Mutational analysis of a minibinder against an Rrf2 family regulator

The target was an Rrf2 family transcriptional regulator from Chloroflexota.

Target sequence: MSMLLTKKADYGIRIVLELSKMPSGTLISTKELARRQGIPLPFLSKIVAELASAQILETKRGAKGGVKLSVSPEAISLLDIMEAVDGPVGLSYCAVEPGRCHREPHCSIRCCLMKVQETLRNELQNISIASLVQTESTLQS

Starting minibinder sequence: PPYMSPEAMEEVMERYRRILERMGGEGSPEIRELFRMLEEIARILEDRGAEGAEEAYRRLREARRRVYEAFYFWLRRRERR

All structures and binding outcomes described here were predicted by computation, and none was measured.

The first variant introduced R22Q+R65D into the starting binder, which served as the initial template. In helix 1, R22 had hydrogen-bonded to the backbone of target S53, and in helix 3, R65 had formed a salt bridge with target E118. Predicted affinity fell sharply. No reliable binding mode emerged, so the cost of removing either positive charge could not be traced.

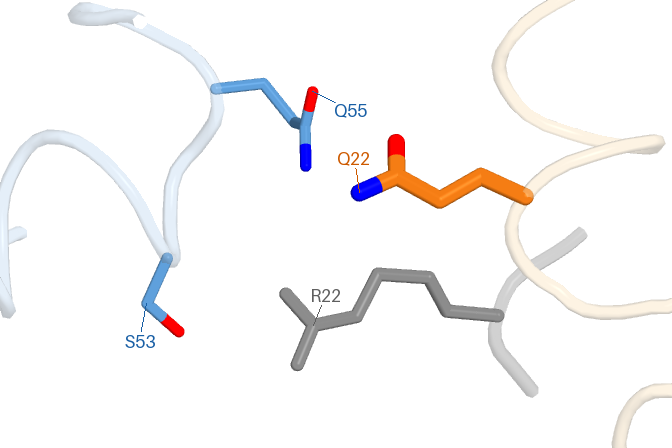
R22Q overlaid on the template's pose near target S53 and Q55, with the old side chain gray, the new one orange and target residues blue. Dashes in these pictures mark polar contacts in a single prediction; the text follows the consensus of the predictions, so the two can differ.

Variant 2 carried R15E+R65Y+Y72W. Besides R65, it replaced R15, which paired with target D80 and touched Q55 and A75, and Y72, which rested on target E83. The fall in predicted affinity was steep, and the binder could not be placed with confidence. A glutamate facing target D80 may have turned attraction into repulsion.

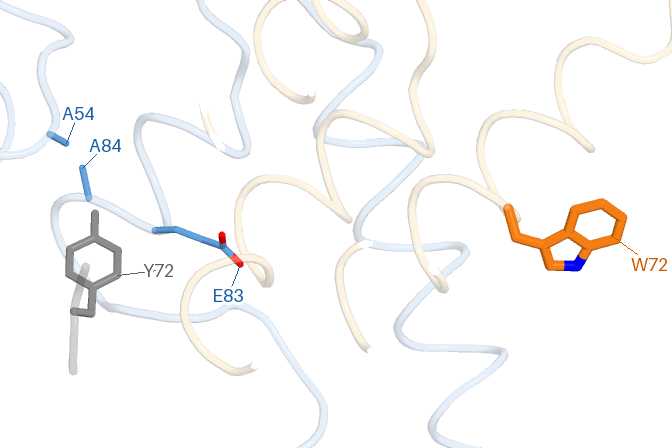
Y72W overlaid on the template's pose near target A54, E83 and A84.

In variant 3, M4N+R18Q+Y68F, the old M4 had only grazed target E74, R18 had hydrogen-bonded to target Q55 and S70, and Y68 to the backbone of target A54. Predicted affinity dropped far below the template's, leaving no dependable complex. Glutamine's shorter reach and the missing tyrosine hydroxyl could both have cost hydrogen bonds.

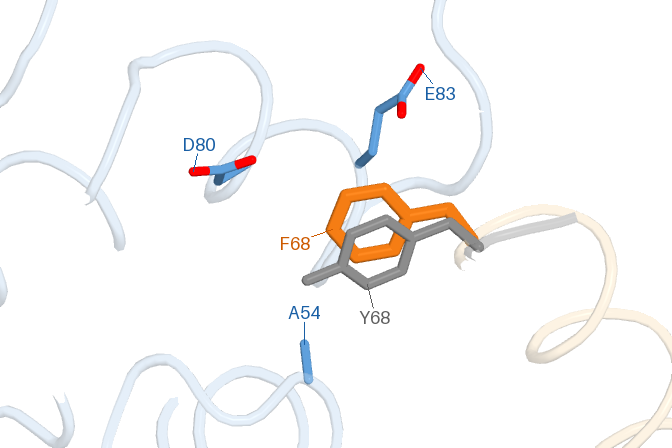
Y68F overlaid on the template's pose near target A54, D80 and E83.

Variant 4, P6L+E69F+L75R, changed two residues without stable target contacts, along with L75, which brushed target S53. Predicted affinity rose, and this became the template. R75 hydrogen-bonded to the backbones of target E50 and A84, F69 lay against target E97, and L6 made no lasting contact. Arginine's long, hydrogen-donating side chain plausibly reached carbonyls that leucine could not use, although no mutation was tested alone. Binder Y68 lost its hydrogen bond, so that bond appeared dispensable.

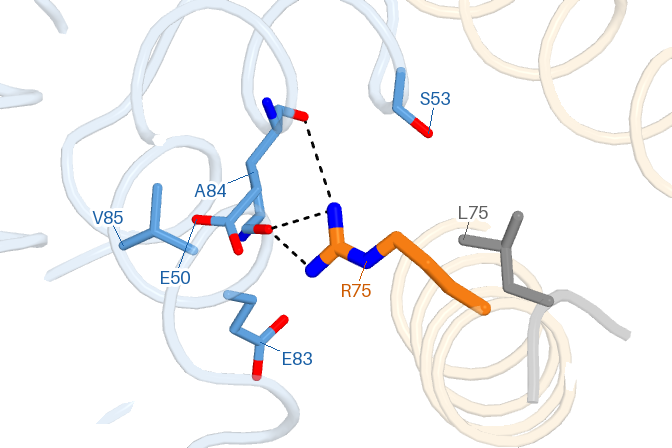
L75R beside target E50, S53, E83, A84 and V85.

R18D+R65I made up variant 5. In the new template, R18 lay on target Q55 and bonded to S70, while R65 scarcely met target P98 and R121. Predicted affinity fell heavily, and no credible pose remained. Given how little R65 touched, the short, acidic replacement for R18 was the likelier cause.

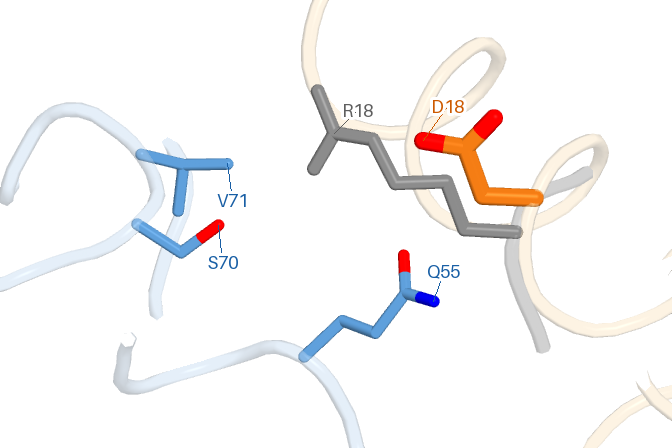
R18D beside target Q55, S70 and V71.

Variant 6, R22E+F69R, replaced residues resting on target S53 and E97, respectively. Predicted affinity fell. E22 bonded to target Q55 and R69 to the backbone of target V96, but binder R18 lost its bond to target S70. The new polar contacts apparently did not repay the packing and bonding given up.

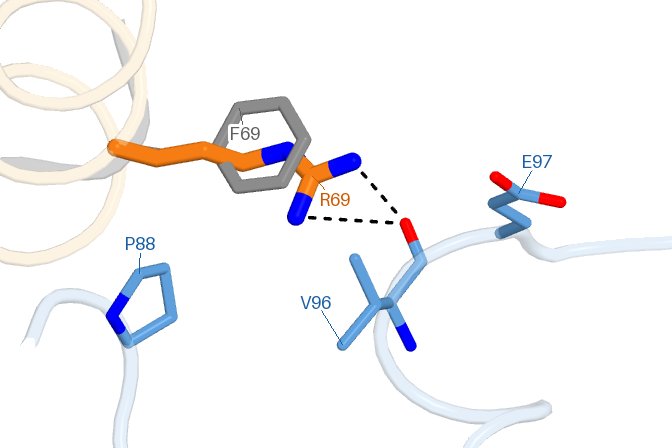
F69R beside target P88, V96 and E97.

Variant 7 combined R61A+Y68M in helix 3, where R61 had engaged target N122 and Q125, and Y68 had leaned on target E83. Predicted affinity rose, making this the next template. Neither new residue held a steady contact, but binder Y72 now packed against target E83, and binder R15 moved its backbone hydrogen bond from target A75 to A54. Smaller side chains may have let their neighbours settle, though the contacts did not clearly explain the gain.

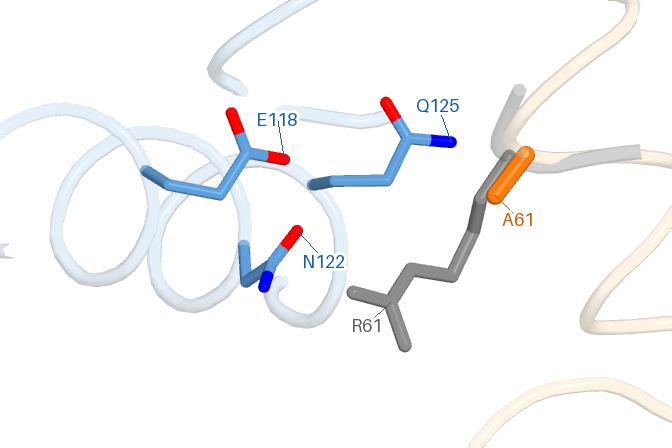
R61A beside target E118, N122 and Q125.

The mutations of variant 8, A8N+R18V, altered helix 1 at A8, which sat against target E74, and at R18, which bonded to target Q55 and S70. A large fall in predicted affinity followed, with no trustworthy pose. Valine cannot make side-chain hydrogen bonds, and asparagine may have crowded the space that alanine occupied.

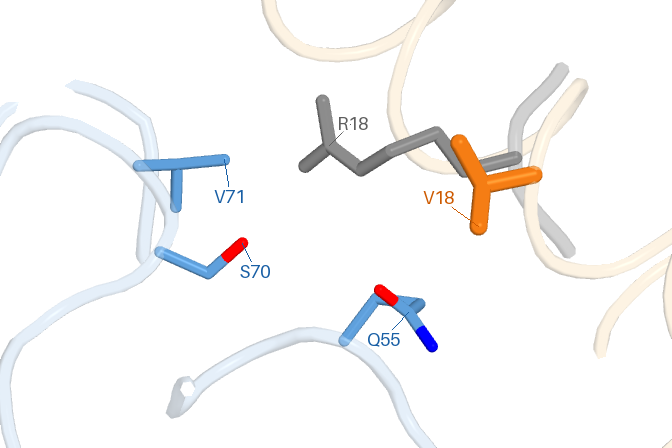
R18V beside target Q55, S70 and V71.

In variant 9, R15M+R22K, the outgoing R15 had contacted target A54, Q55 and D80, and R22 the backbone of target S53. Predicted affinity fell markedly. K22 kept the backbone bond, whereas M15 only packed on target Q55 and V71. The binder shifted, and its R64 lost a salt bridge to target E83. The charge and hydrogen bonding of R15 therefore seemed to help position the whole interface.

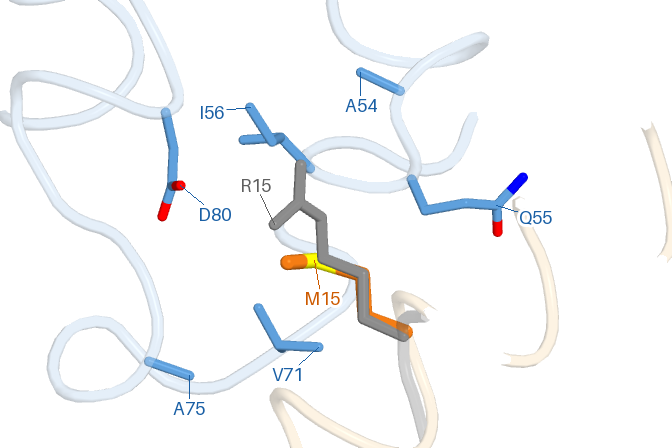
R15M beside target A54, Q55, I56, V71, A75 and D80.

Variant 10 introduced I19A+Y72I. I19 had packed against target Q55, while Y72 had covered target E83 and A84 and bonded to the latter's backbone. Predicted affinity plunged, and the model found no convincing complex. Both replacements were smaller, so lost packing on the two helices was a reasonable explanation.

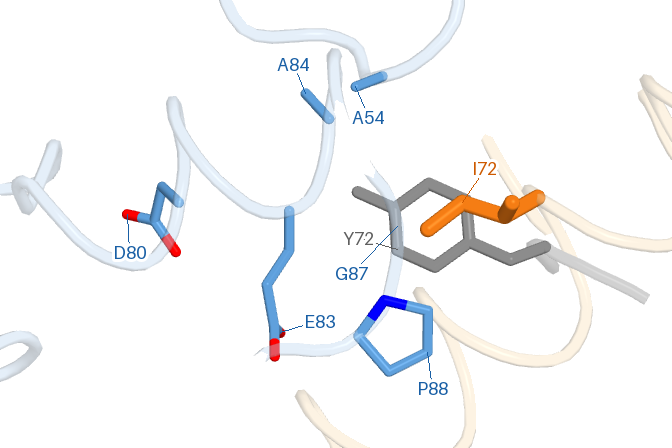
Y72I beside target A54, D80, E83, A84, G87 and P88.

G25E+F71N, variant 11, changed a loop glycine without stable target contact and a phenylalanine lying over target S53 and A54. Predicted affinity was much reduced. E25 found no partner, N71 barely reached the surface the ring had covered, and binder Y72 lost its bond to target A84. Those small target residues probably favored a broad hydrophobic cover, although losing glycine could also have strained the loop.

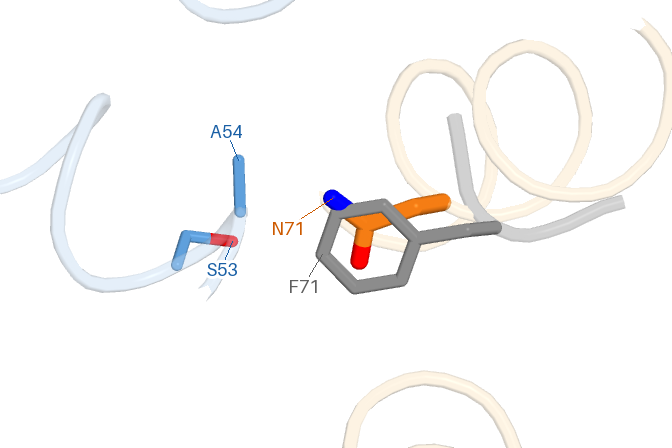
F71N beside target S53 and A54.

Variant 12 was R18E+F69Y. R18 had bonded to target Q55 and S70, and F69 in this template touched target P88 and V96. Predicted affinity again fell a long way. Y69 retained contact with target P88, while E18 lay on target Q55 without either hydrogen bond, and binder R64 parted from target L79 and E83. Packing at position 18 seemed insufficient without arginine's hydrogen bonding.

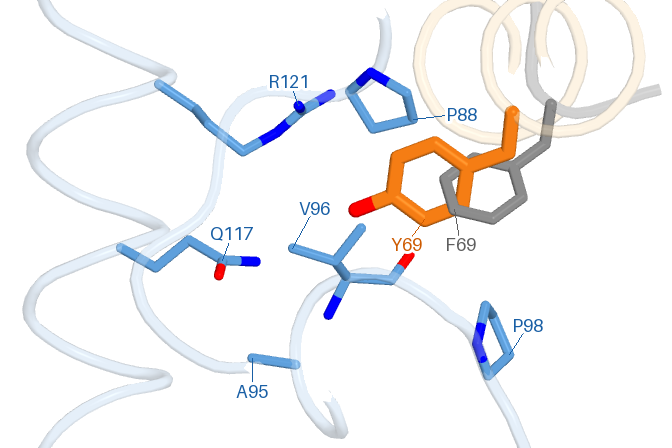
F69Y beside target P88, A95, V96, P98, Q117 and R121.

Variant 13, Y3G+R64K, replaced Y3, which rested on target N126, and R64, which bridged target D80 and E83 and touched L79 and Q125. The result was a fall in predicted affinity. G3 had no steady contact, and K64 kept the salt bridge to target D80 but lost that to E83. Lysine's compact amino group was probably less able than arginine's broad guanidinium to span both acids.

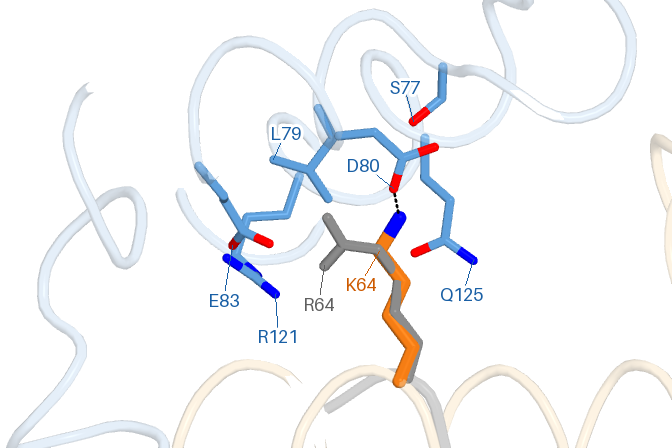
R64K beside target S77, L79, D80, E83, R121 and Q125.

With R15V+Y72L, variant 14 exchanged the partners of target D80 and of target E83 and A84. Predicted affinity fell severely, and no pose could be assigned reliably. Neither aliphatic residue could supply the salt bridge or aromatic surface it displaced, and either loss may have contributed.

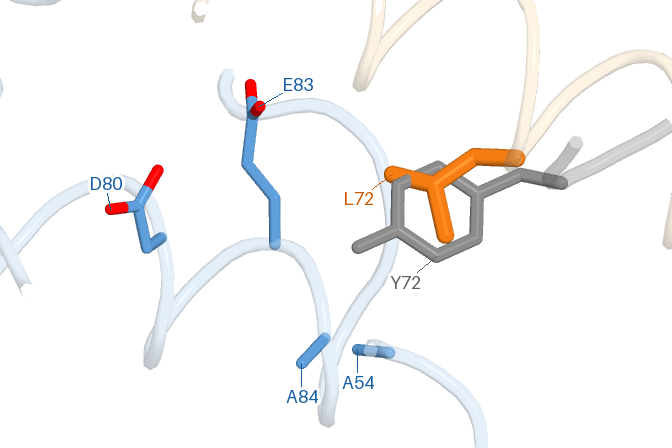
Y72L beside target A54, D80, E83 and A84.

Variant 15 carried R22Q+A61R. R22 had bonded to the backbone of target S53, and A61 had no stable partner. Predicted affinity rose, and the variant was adopted as the template. Q22 preserved the backbone bond, which evidently needed no positive charge. The restored R61 bonded to target N122 and N126 and packed on Q125, while binder Y57 lost its bond to target N126. These arginine contacts may have helped, suggesting that the gain in variant 7 owed more to Y68M than to R61A.

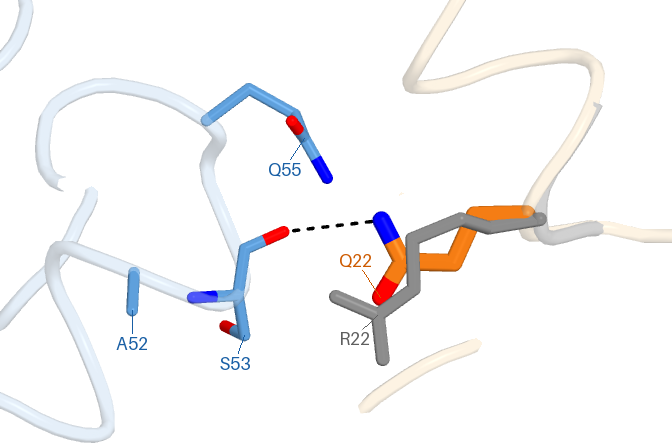
R22Q beside target A52, S53 and Q55.

In variant 16, A8S+R18Y+F69Y, the original residues had respectively packed on target E74, bonded to target Q55 and S70, and skimmed target V96. Predicted affinity fell substantially. S8 added a hydrogen bond to target E74 and Y69 touched target P88 and R121, but Y18 merely rested on target Q55. Every replacement of R18 had now accompanied a large loss, implicating its hydrogen bonds, though it was never mutated alone.

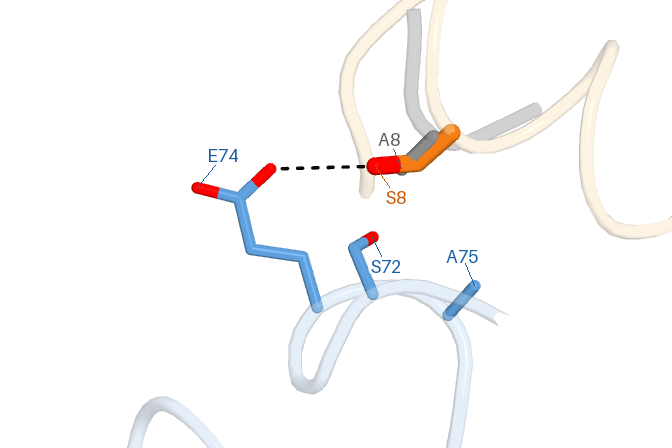
A8S beside target S72, E74 and A75.

Variant 17, R65D+Y72W, replaced the salt-bridge partner of target E118 and the ring covering target E83 and A84. Predicted affinity was essentially unchanged, and the template was retained. D65 paired with target R121 instead, and W72 lay on target G87 and P88, so each apparently traded one contact site for another. Both mutations had appeared in sharply weaker variants of the starting binder, suggesting that their effects depended on the surrounding sequence.

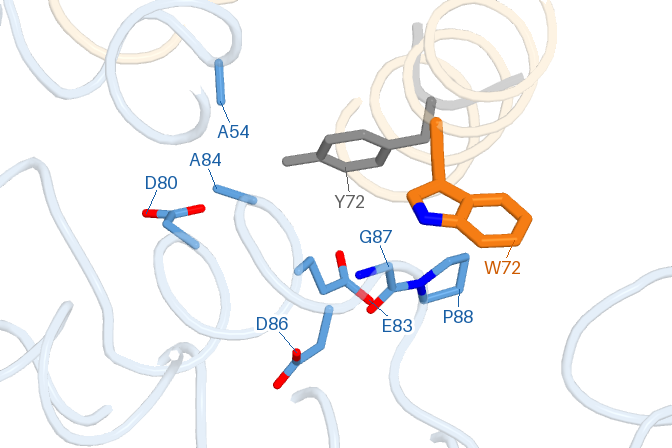
Y72W beside target A54, D80, E83, A84, D86, G87 and P88.

The best design was variant 15, which differed from the start by P6L+R22Q+Y68M+E69F+L75R. Its predicted affinity was far higher, and its interface was modelled with confidence.

Final minibinder sequence: PPYMSLEAMEEVMERYRRILEQMGGEGSPEIRELFRMLEEIARILEDRGAEGAEEAYRRLREARRRVMFAFYFWRRRRERR

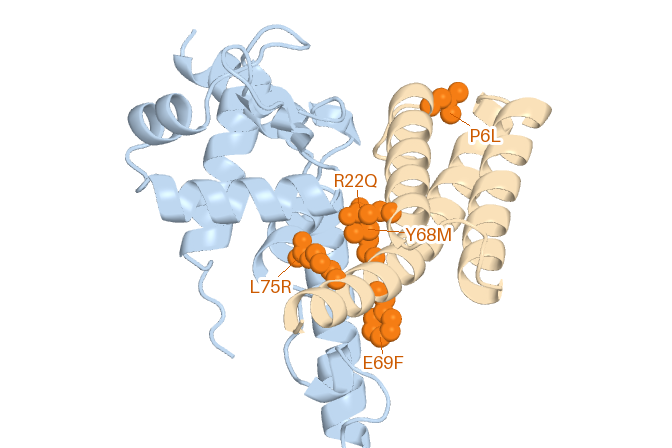
The final complex, with the target pale blue, the binder pale orange and side chains that differ from the start as orange spheres.

Overall, the predictions favored long, hydrogen-donating side chains against this target: binder R15 at target D80 and A54, R18 at target Q55 and S70, R64 across target D80 and E83, and R75 at the backbones of target E50 and A84. Binder R61 suited target N122 and N126 but was not essential. Packing was best supplied by binder I19 and F71 around target S53 to Q55, and by an aromatic residue at binder position 72. Position 22 accepted a neutral donor, position 65 tolerated either charge in the last template, and position 68 did not need tyrosine. The predictions argued against replacing R15 or R18, substituting lysine for R64, or giving up the rings at positions 71 and 72, although each of these changes was tested only alongside others.